A Small Helical Binder for KhpA

The only tyrosine in the target sits on a helix beside a phenylalanine, at one end of a largely nonpolar surface bordered by lysines and an arginine. The target is the RNA-binding protein KhpA from the Patescibacteria group, possibly just one domain of it, and the binder was a 75-residue miniprotein.

Target sequence: MEPDQAFLEYIIKALVDHPEDVVITRSMDAMGVLLVLTVHPDDMGKVIGREGKIATQAIRPLLRAVGMKNNANVSLKINEPIGGKRHAEREEKTVDQVVDELGS

Starting binder sequence: SEEEKELEKEVEKELKELEKKMGGRERLKRKFRKVLGAGEYPLGFLSIAMTMKMIINLFKEYVEVVKDEEAAANQ

Predicted starting complex, target first:
């Protein structure tokens, strides 16, 4: 397992209450490494934090440090769970957002 | 180095604040010890003190999330 993925798996499983539901997928493209994280809906707050502070001020900087040691640009995307709905408009807005970004 | 020593003093201060926030909650203390294990990973350019500082700050935010969840459950 790559060091970036292993680190993320370790720290996320330590934070969450449902470690068996943690899924991390790893891909590479021209921009670098992308880690996509999925957790149980009840654990989203524990990963993202208030105002996203855990994700932005702790997890992403630590992942950057791991990536820099291995000359890799590591990015993190946290999937939103389908059931956790502040985003009733998400289903519509996802389609509309794509059209809006492409359209003028 | 002197910069490292100053950072270590800051880490001690931040740790004391975290311990106050945890308030003797043993589940949080166990989780903190587990999260500290992330500092065993080779984090490249980060010093030990900087790594500890980042982990402590992560867990300070984590404690606030847990407290918010507890408050919501009581209401």
């Amino acid at each position: 397992m790559e060091p970036d993925q292993a680190f993320l798996e370790y720290i996320i499983k330590a934070l969450v209450d449902h470690p068996e539901d943690v899924v991390i997928t790893r891909s590479m493209d021209a921009m670098g490494v992308l880690l996509v994280l999925t957790v149980h809906p009840d654990d989203m707050g524990k990963v993202i934090g208030r105002e996203g502070k855990i994700a932005t001020q702790a997890i992403r900087p630590l992942l950057r440090a791991v990536g820099m040691k291995n000359n890799a640009n590591v990015s993190l995307k946290i999937n939103e769970p389908i059931g956790g709905k502040r985003h009733a408009e998400r289903e519509e807005k996802t389609v509309d957002q794509v059209v809006d970004e492409l359209g003028s | 180095s002197e910069e490292e020593k100053e950072l270590e003093k800051e880490v001690e201060k931040e740790l004391k604040e975290l311990e106050k926030k945890m308030g003797g909650r043993e589940r949080l203390k166990r989780k903190f010890r587990k999260v500290l294990g992330a500092g065993e990973y080779p984090l490249g350019f980060l010093s030990i003190a900087m790594t500890m500082k980042m982990i402590i700050n992560l867990f300070k935010e984590y404690v606030e999330v847990v407290k918010d969840e507890e408050a919501a459950a009581n209401q």

All structures and changes in binding came from prediction, not from measurement. Each mutant was built on the best design so far, called the baseline, and compared with it. Residues belong to the binder unless identified as the target's.

The binder presented its second and third helices to the site. The first mutant was L43Y+D68N+E69A. L43 lay against target F7, D68 grazed target R50, and E69 formed a salt bridge with target K46. The result was a large predicted loss, and the complex could not be modelled with confidence. Crowding by the tyrosine or removal of the acidic groups may have contributed.

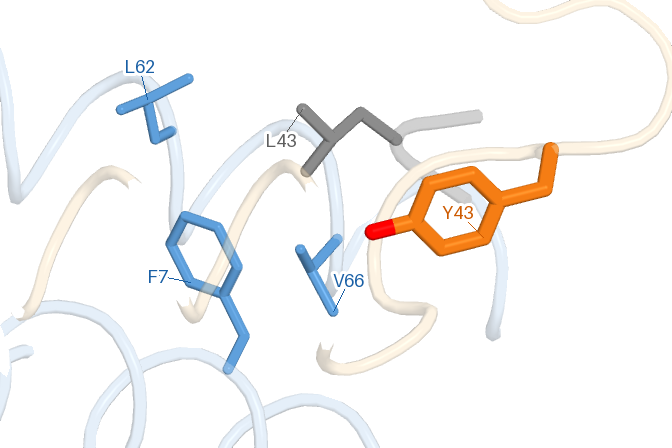
L43Y overlaid on the baseline pose near target F7, L62 and V66, with the old side chain gray, the new one orange and target residues blue. In every panel, a dashed line is a polar contact in that particular model; the text follows the consensus of the predictions, so the two can differ.

In K31P+G44F+E61R, the original K31 hydrogen-bonded to the backbone of target A14 and V16 and paired with target D17. G44 brushed target A65 and K69, while E61 rested on target K53 and I54. Predicted binding was sharply reduced, with no reliable pose. Proline can disrupt a helix, and arginine would face a target lysine, but neither effect was isolated.

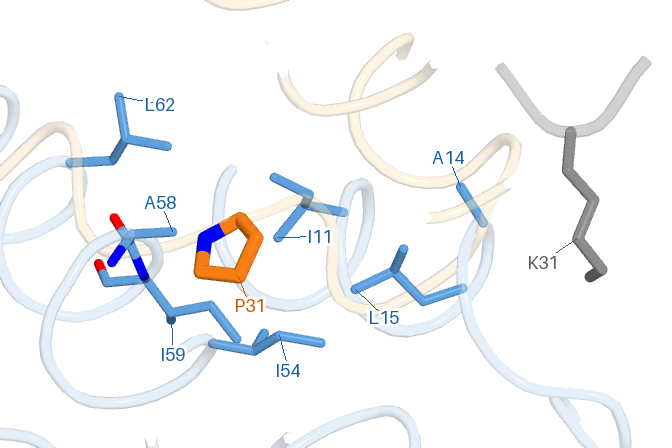
K31P overlaid on the baseline pose near target I11, A14 and L15.

A38G+P42N+E69Y replaced an alanine nestled against target F7, Y10 and I11, a proline touching target K69, and the glutamate paired with target K46. The calculation disfavored it. G38 kept only a faint contact with target Y10. N42 gained a backbone hydrogen bond involving target K69, and Y69 bonded to the backbone of target D42 while lying against K46. These bonds apparently did not make up for the lost packing and salt bridge.

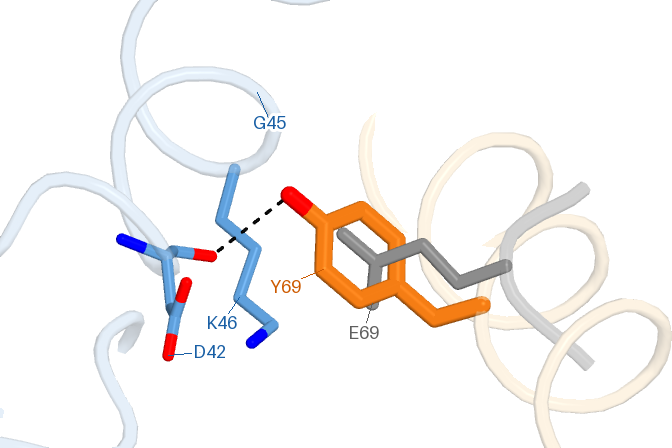
E69Y with target D42, G45 and K46.

Y62I altered a tyrosine that lay against target L15 and K46 and hydrogen-bonded to the backbone of that leucine. This substitution alone produced a large predicted loss and left the binder's placement uncertain. Isoleucine is shorter and branches close to the backbone, so it probably could not fill the space occupied by the flat ring.

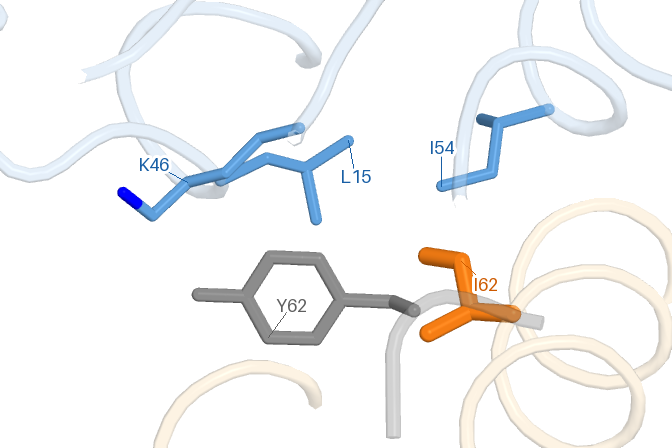
Y62I with target L15, K46 and I54.

P42G+L43V+E69Y changed the residues contacting target K69, F7 and K46, respectively. Predicted binding was reduced. G42 only skimmed target V66 and K69, V43 touched target V66 instead of F7, and Y69 again traded the salt bridge for a bond to the target D42 backbone. Thinner packing and the missing charge pair were both plausible causes.

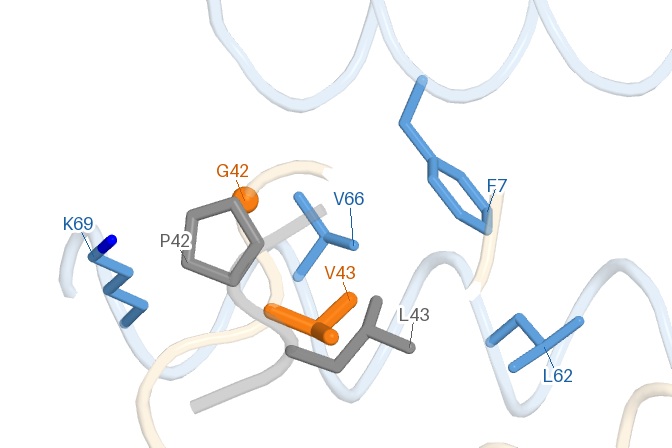
L43V and P42G with target F7, L62, V66 and K69.

T51I changed a third-helix threonine that had no persistent contact with the target. Predicted binding was essentially unchanged. The isoleucine made no lasting contact either, suggesting that added hydrophobicity offered little here.

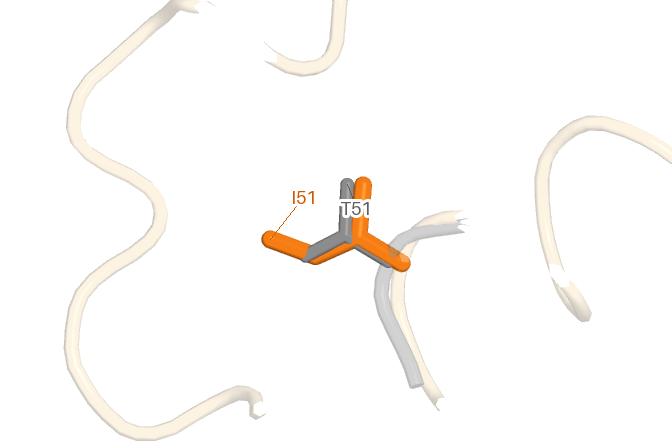
T51I, with no target residue near enough to be shown.

In V35F+Y41L+F45S, V35 had contacted target A14 and L15, Y41 had covered target A6, F7 and Y10, and F45 had no regular partner on the target. The calculation strongly disfavored this mutant. F35 kept the valine's partners, but L41 lost those of the tyrosine, and S45 remained unengaged. The salt bridge from K31 to target D17 also disappeared. Uncovering the target's aromatic patch was a likely cost, although the bulk of F35 may also have shifted the helix.

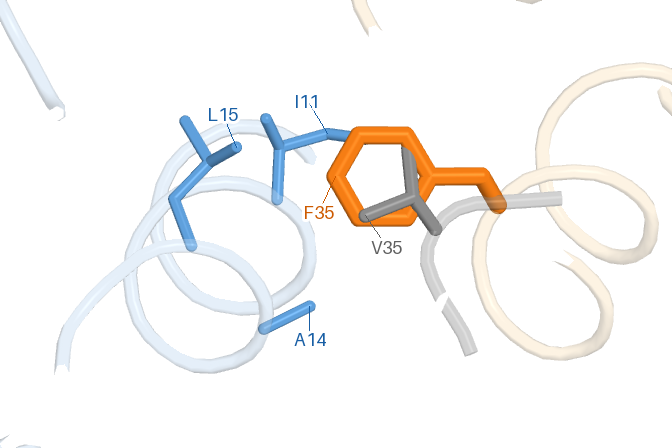
V35F with target I11, A14 and L15.

I48K placed a charge at a third-helix position where isoleucine had no sustained target contact. It gave a predicted gain and became the baseline. The lysine did not engage the target either, and K34 lost its contact with target A14, so the contacts did not explain the gain. Lysine may simply have suited this position in the binder's own fold.

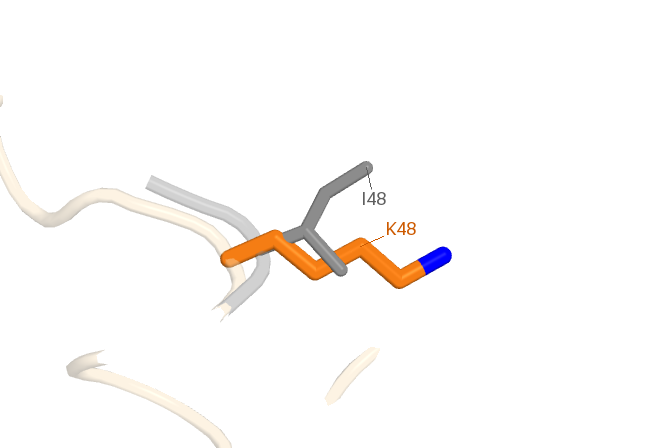
I48K, with no target residue near enough to be shown.

M54W+E61L+E69Q was built on that new baseline. M54 had fitted against target P61 and L62, E61 against target K53 and I54, and E69 had paired with target K46. A large predicted loss followed, without a dependable model of the complex. Tryptophan may have been too bulky for the methionine's place, and the other substitutions removed negative charge beside target lysines.

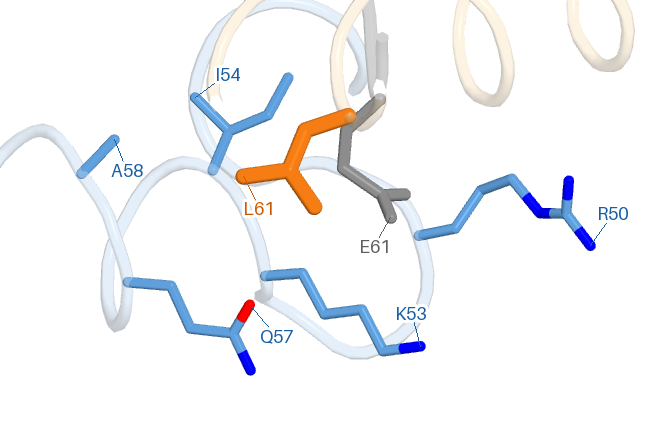
E61L overlaid on the baseline pose near target R50, K53 and I54.

L43F+L58I+Y62E changed much of the nonpolar face. L43 contacted target F7 and V66, L58 met target L15 and A58, and Y62 held its place at target L15 and K46. Predicted binding fell steeply, and no trustworthy pose emerged. Replacing the ring with a charge beside the target leucine was a likely cause, in keeping with Y62I, though the other substitutions could have added to it.

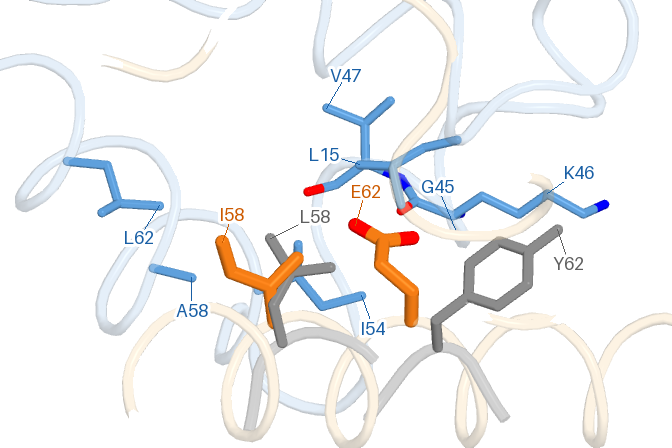
L58I and Y62E overlaid on the baseline pose near target L15, K46, I54 and A58.

Y41M+E64W+V65N involved both ends of the interface. Y41 lay over target A6, F7 and Y10, E64 against target R50, and V65 against target G45, K46 and G49. The mutant was heavily disfavored by the calculation and could not be placed with confidence. Loss of the ring at 41, bulk at 64 or polarity at 65 could each have disturbed the fit.

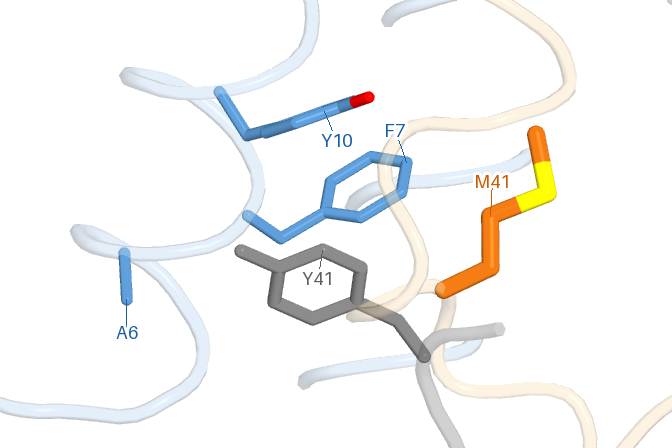
Y41M overlaid on the baseline pose near target A6, F7 and Y10.

K67L replaced a third-helix lysine that made no steady contact with the target. There was no appreciable predicted change, and the substitution was not kept. L67 also stayed clear of the target, which probably explains the tolerance. Elsewhere, L58 picked up target I11 while L43 let go of target V66.

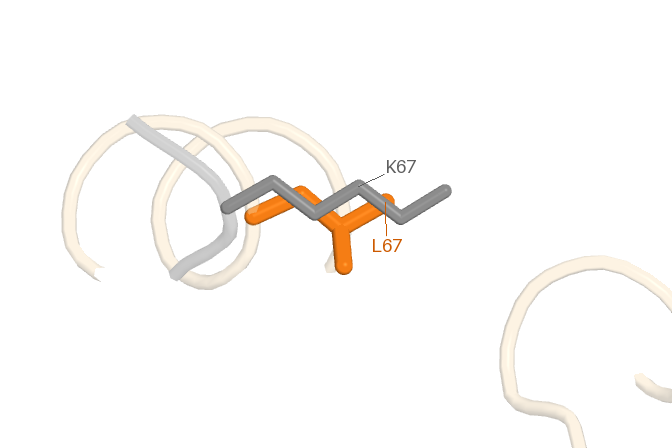
K67L, with no target residue near enough to be shown.

In G37S+F45H+T51I, G37 had just grazed target Y10, F45 in this baseline touched target M68, and T51 had no regular target partner. The outcome was a predicted loss. S37 pressed against target Y10, H45 kept the contact with target M68, and I51 stayed unengaged, while V35 moved from target A14 to I11. Because T51I alone had been neutral on the starting design, the polar groups at 37 and 45 were the likelier causes.

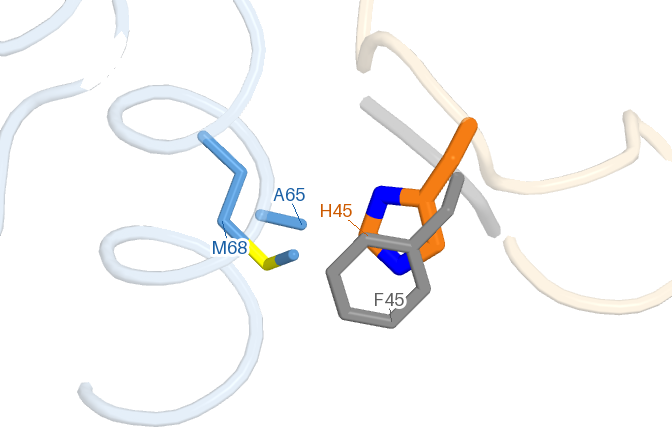
F45H with target A65 and M68.

K31R+L46V+E64R began from a lysine bonded to the backbone of target A14 and V16 and to target D17, a leucine against target A65, and a glutamate against target R50. Predicted binding was greatly reduced. R31 kept the lysine's bonds and added one to the target L15 backbone, but V46 scarcely reached target A65 and R64 lost target R50. Repulsion between those arginines and weaker packing may have outweighed the added bond.

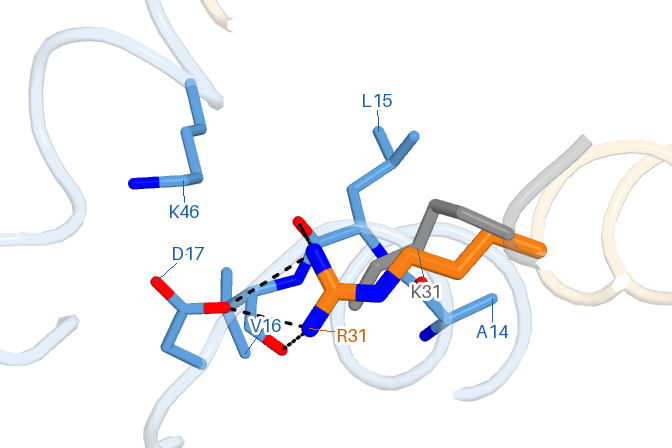
K31R with target A14, L15, V16 and D17.

A38V enlarged the alanine seated among target F7, Y10 and I11. The calculation disfavored the substitution. Valine kept the same neighbors, yet V35 lost target A14 and L15, and L43 lost target V66. The branched side chain probably propped the helix away from the surface. Together with the earlier glycine mutant, this suggested a space sized for a methyl group.

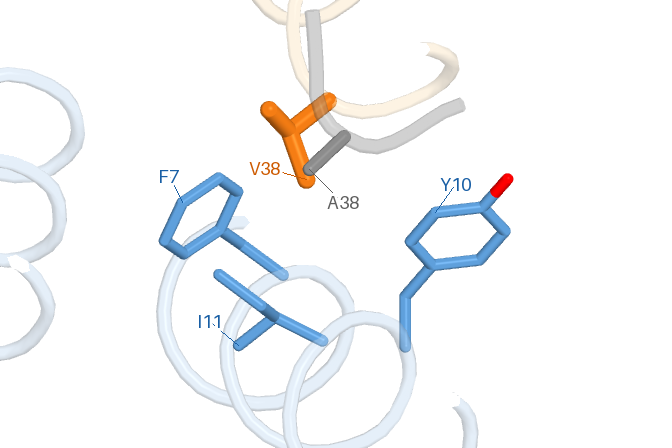
A38V with target F7, Y10 and I11.

In G37A+P42Y+D68E, G37 had lightly touched target Y10, P42 had rested on target K69, and D68 in this baseline formed a salt bridge with target R50. Predicted binding was improved, and all three substitutions entered the baseline. Y42 spread across target P3, A6 and F7. E68 kept the salt bridge and also lay along target R50, while A37 made no lasting contact. L43 gained target A65 and F45 gained target K69, although hydrogen bonds to target V16 and Y10 were lost. Broader packing and the greater helix preference of the new residues may have helped, but their shares could not be separated.

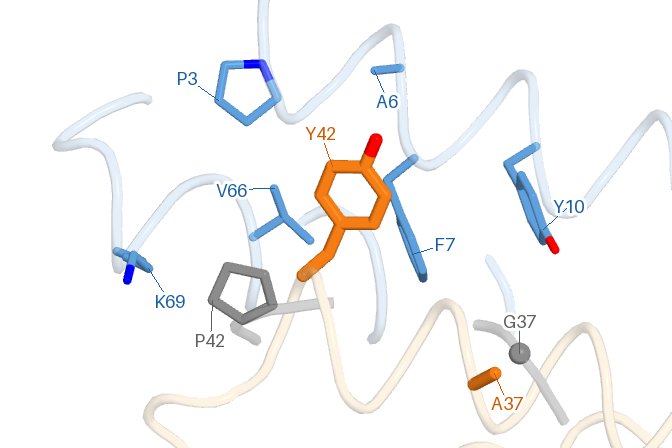
P42Y and G37A with target P3, A6, F7, Y10, V66 and K69.

Y62F removed the hydroxyl from the tyrosine, which now lay against target L15, K46 and I54 and still bonded to the target L15 backbone. The calculation found little difference, and the baseline retained tyrosine. F62 preserved the packing without the hydrogen bond. Set beside Y62I, this implied that the aromatic ring mattered much more than its hydroxyl.

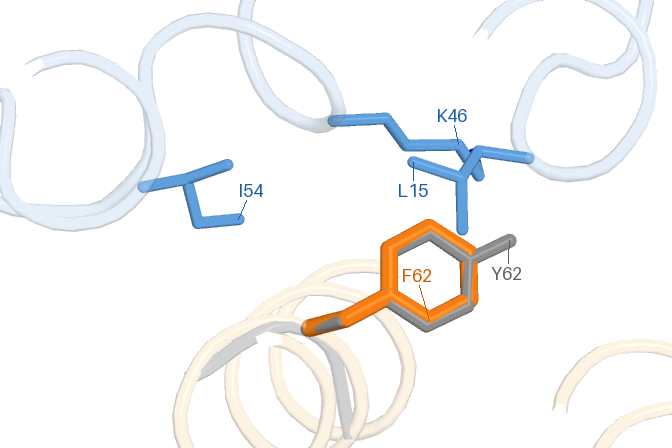
Y62F with target L15, K46 and I54.

S1N+F45H+T51I changed S1 and T51, neither in steady contact with the target, and F45, which now met target A65 and K69. Predicted binding stayed about level, so none was carried forward. N1 and I51 remained unengaged, while H45 kept target K69 and bonded to the backbone of target A65. This tolerance pointed to G37S as the source of the earlier loss with F45H and T51I, although the baseline had changed in between.

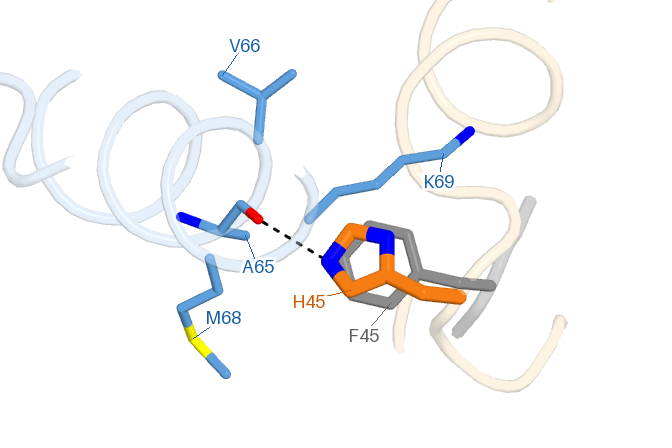
F45H with target A65, V66, M68 and K69.

The best design was therefore G37A+P42Y+I48K+D68E, a large predicted gain over the start, with a confidently modelled interface.

Final binder sequence: SEEEKELEKEVEKELKELEKKMGGRERLKRKFRKVLAAGEYYLGFLSKAMTMKMIINLFKEYVEVVKEEEAAANQ

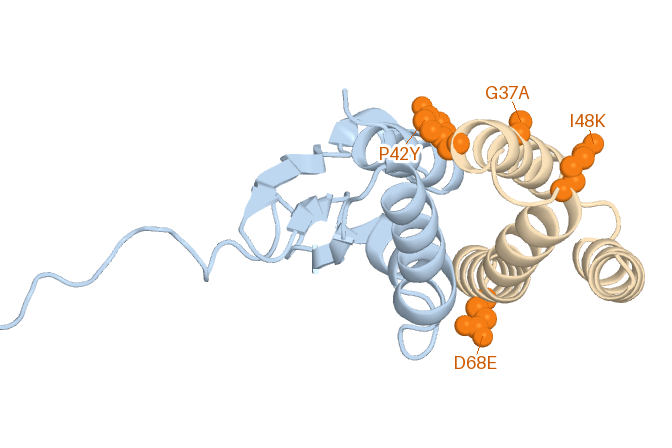
The final complex, with the target pale blue, the binder pale orange and side chains that differ from the start shown as orange spheres.

The predictions favored a closely fitted nonpolar core with acidic residues along one edge. The clearest preferences were for an aromatic ring at binder position 62, against target L15, K46 and I54, and for a small alanine at 38, against target F7 and Y10. Branched replacements were disfavored at both. V35, L43, M54, I55, L58 and F59 completed the core over target I11, L15, A58, P61, L62, A65 and V66, while K31 bonded to the target A14 backbone. Lysine was favored at 48, away from the target, for reasons the contacts did not reveal.

Other preferences rested on combined substitutions and were less certain. They included tyrosine at 42 to cover target P3, A6 and F7, and glutamates at 61, 64, 68 and 69 to face target K46, R50 and K53. Mutants that removed these acids, replaced Y41 or put proline at 31 were all disfavored. Extra hydrophobicity at 51 or 67 brought no predicted benefit, and added hydrogen bonds did not rescue mutants that gave up packing or charge pairing.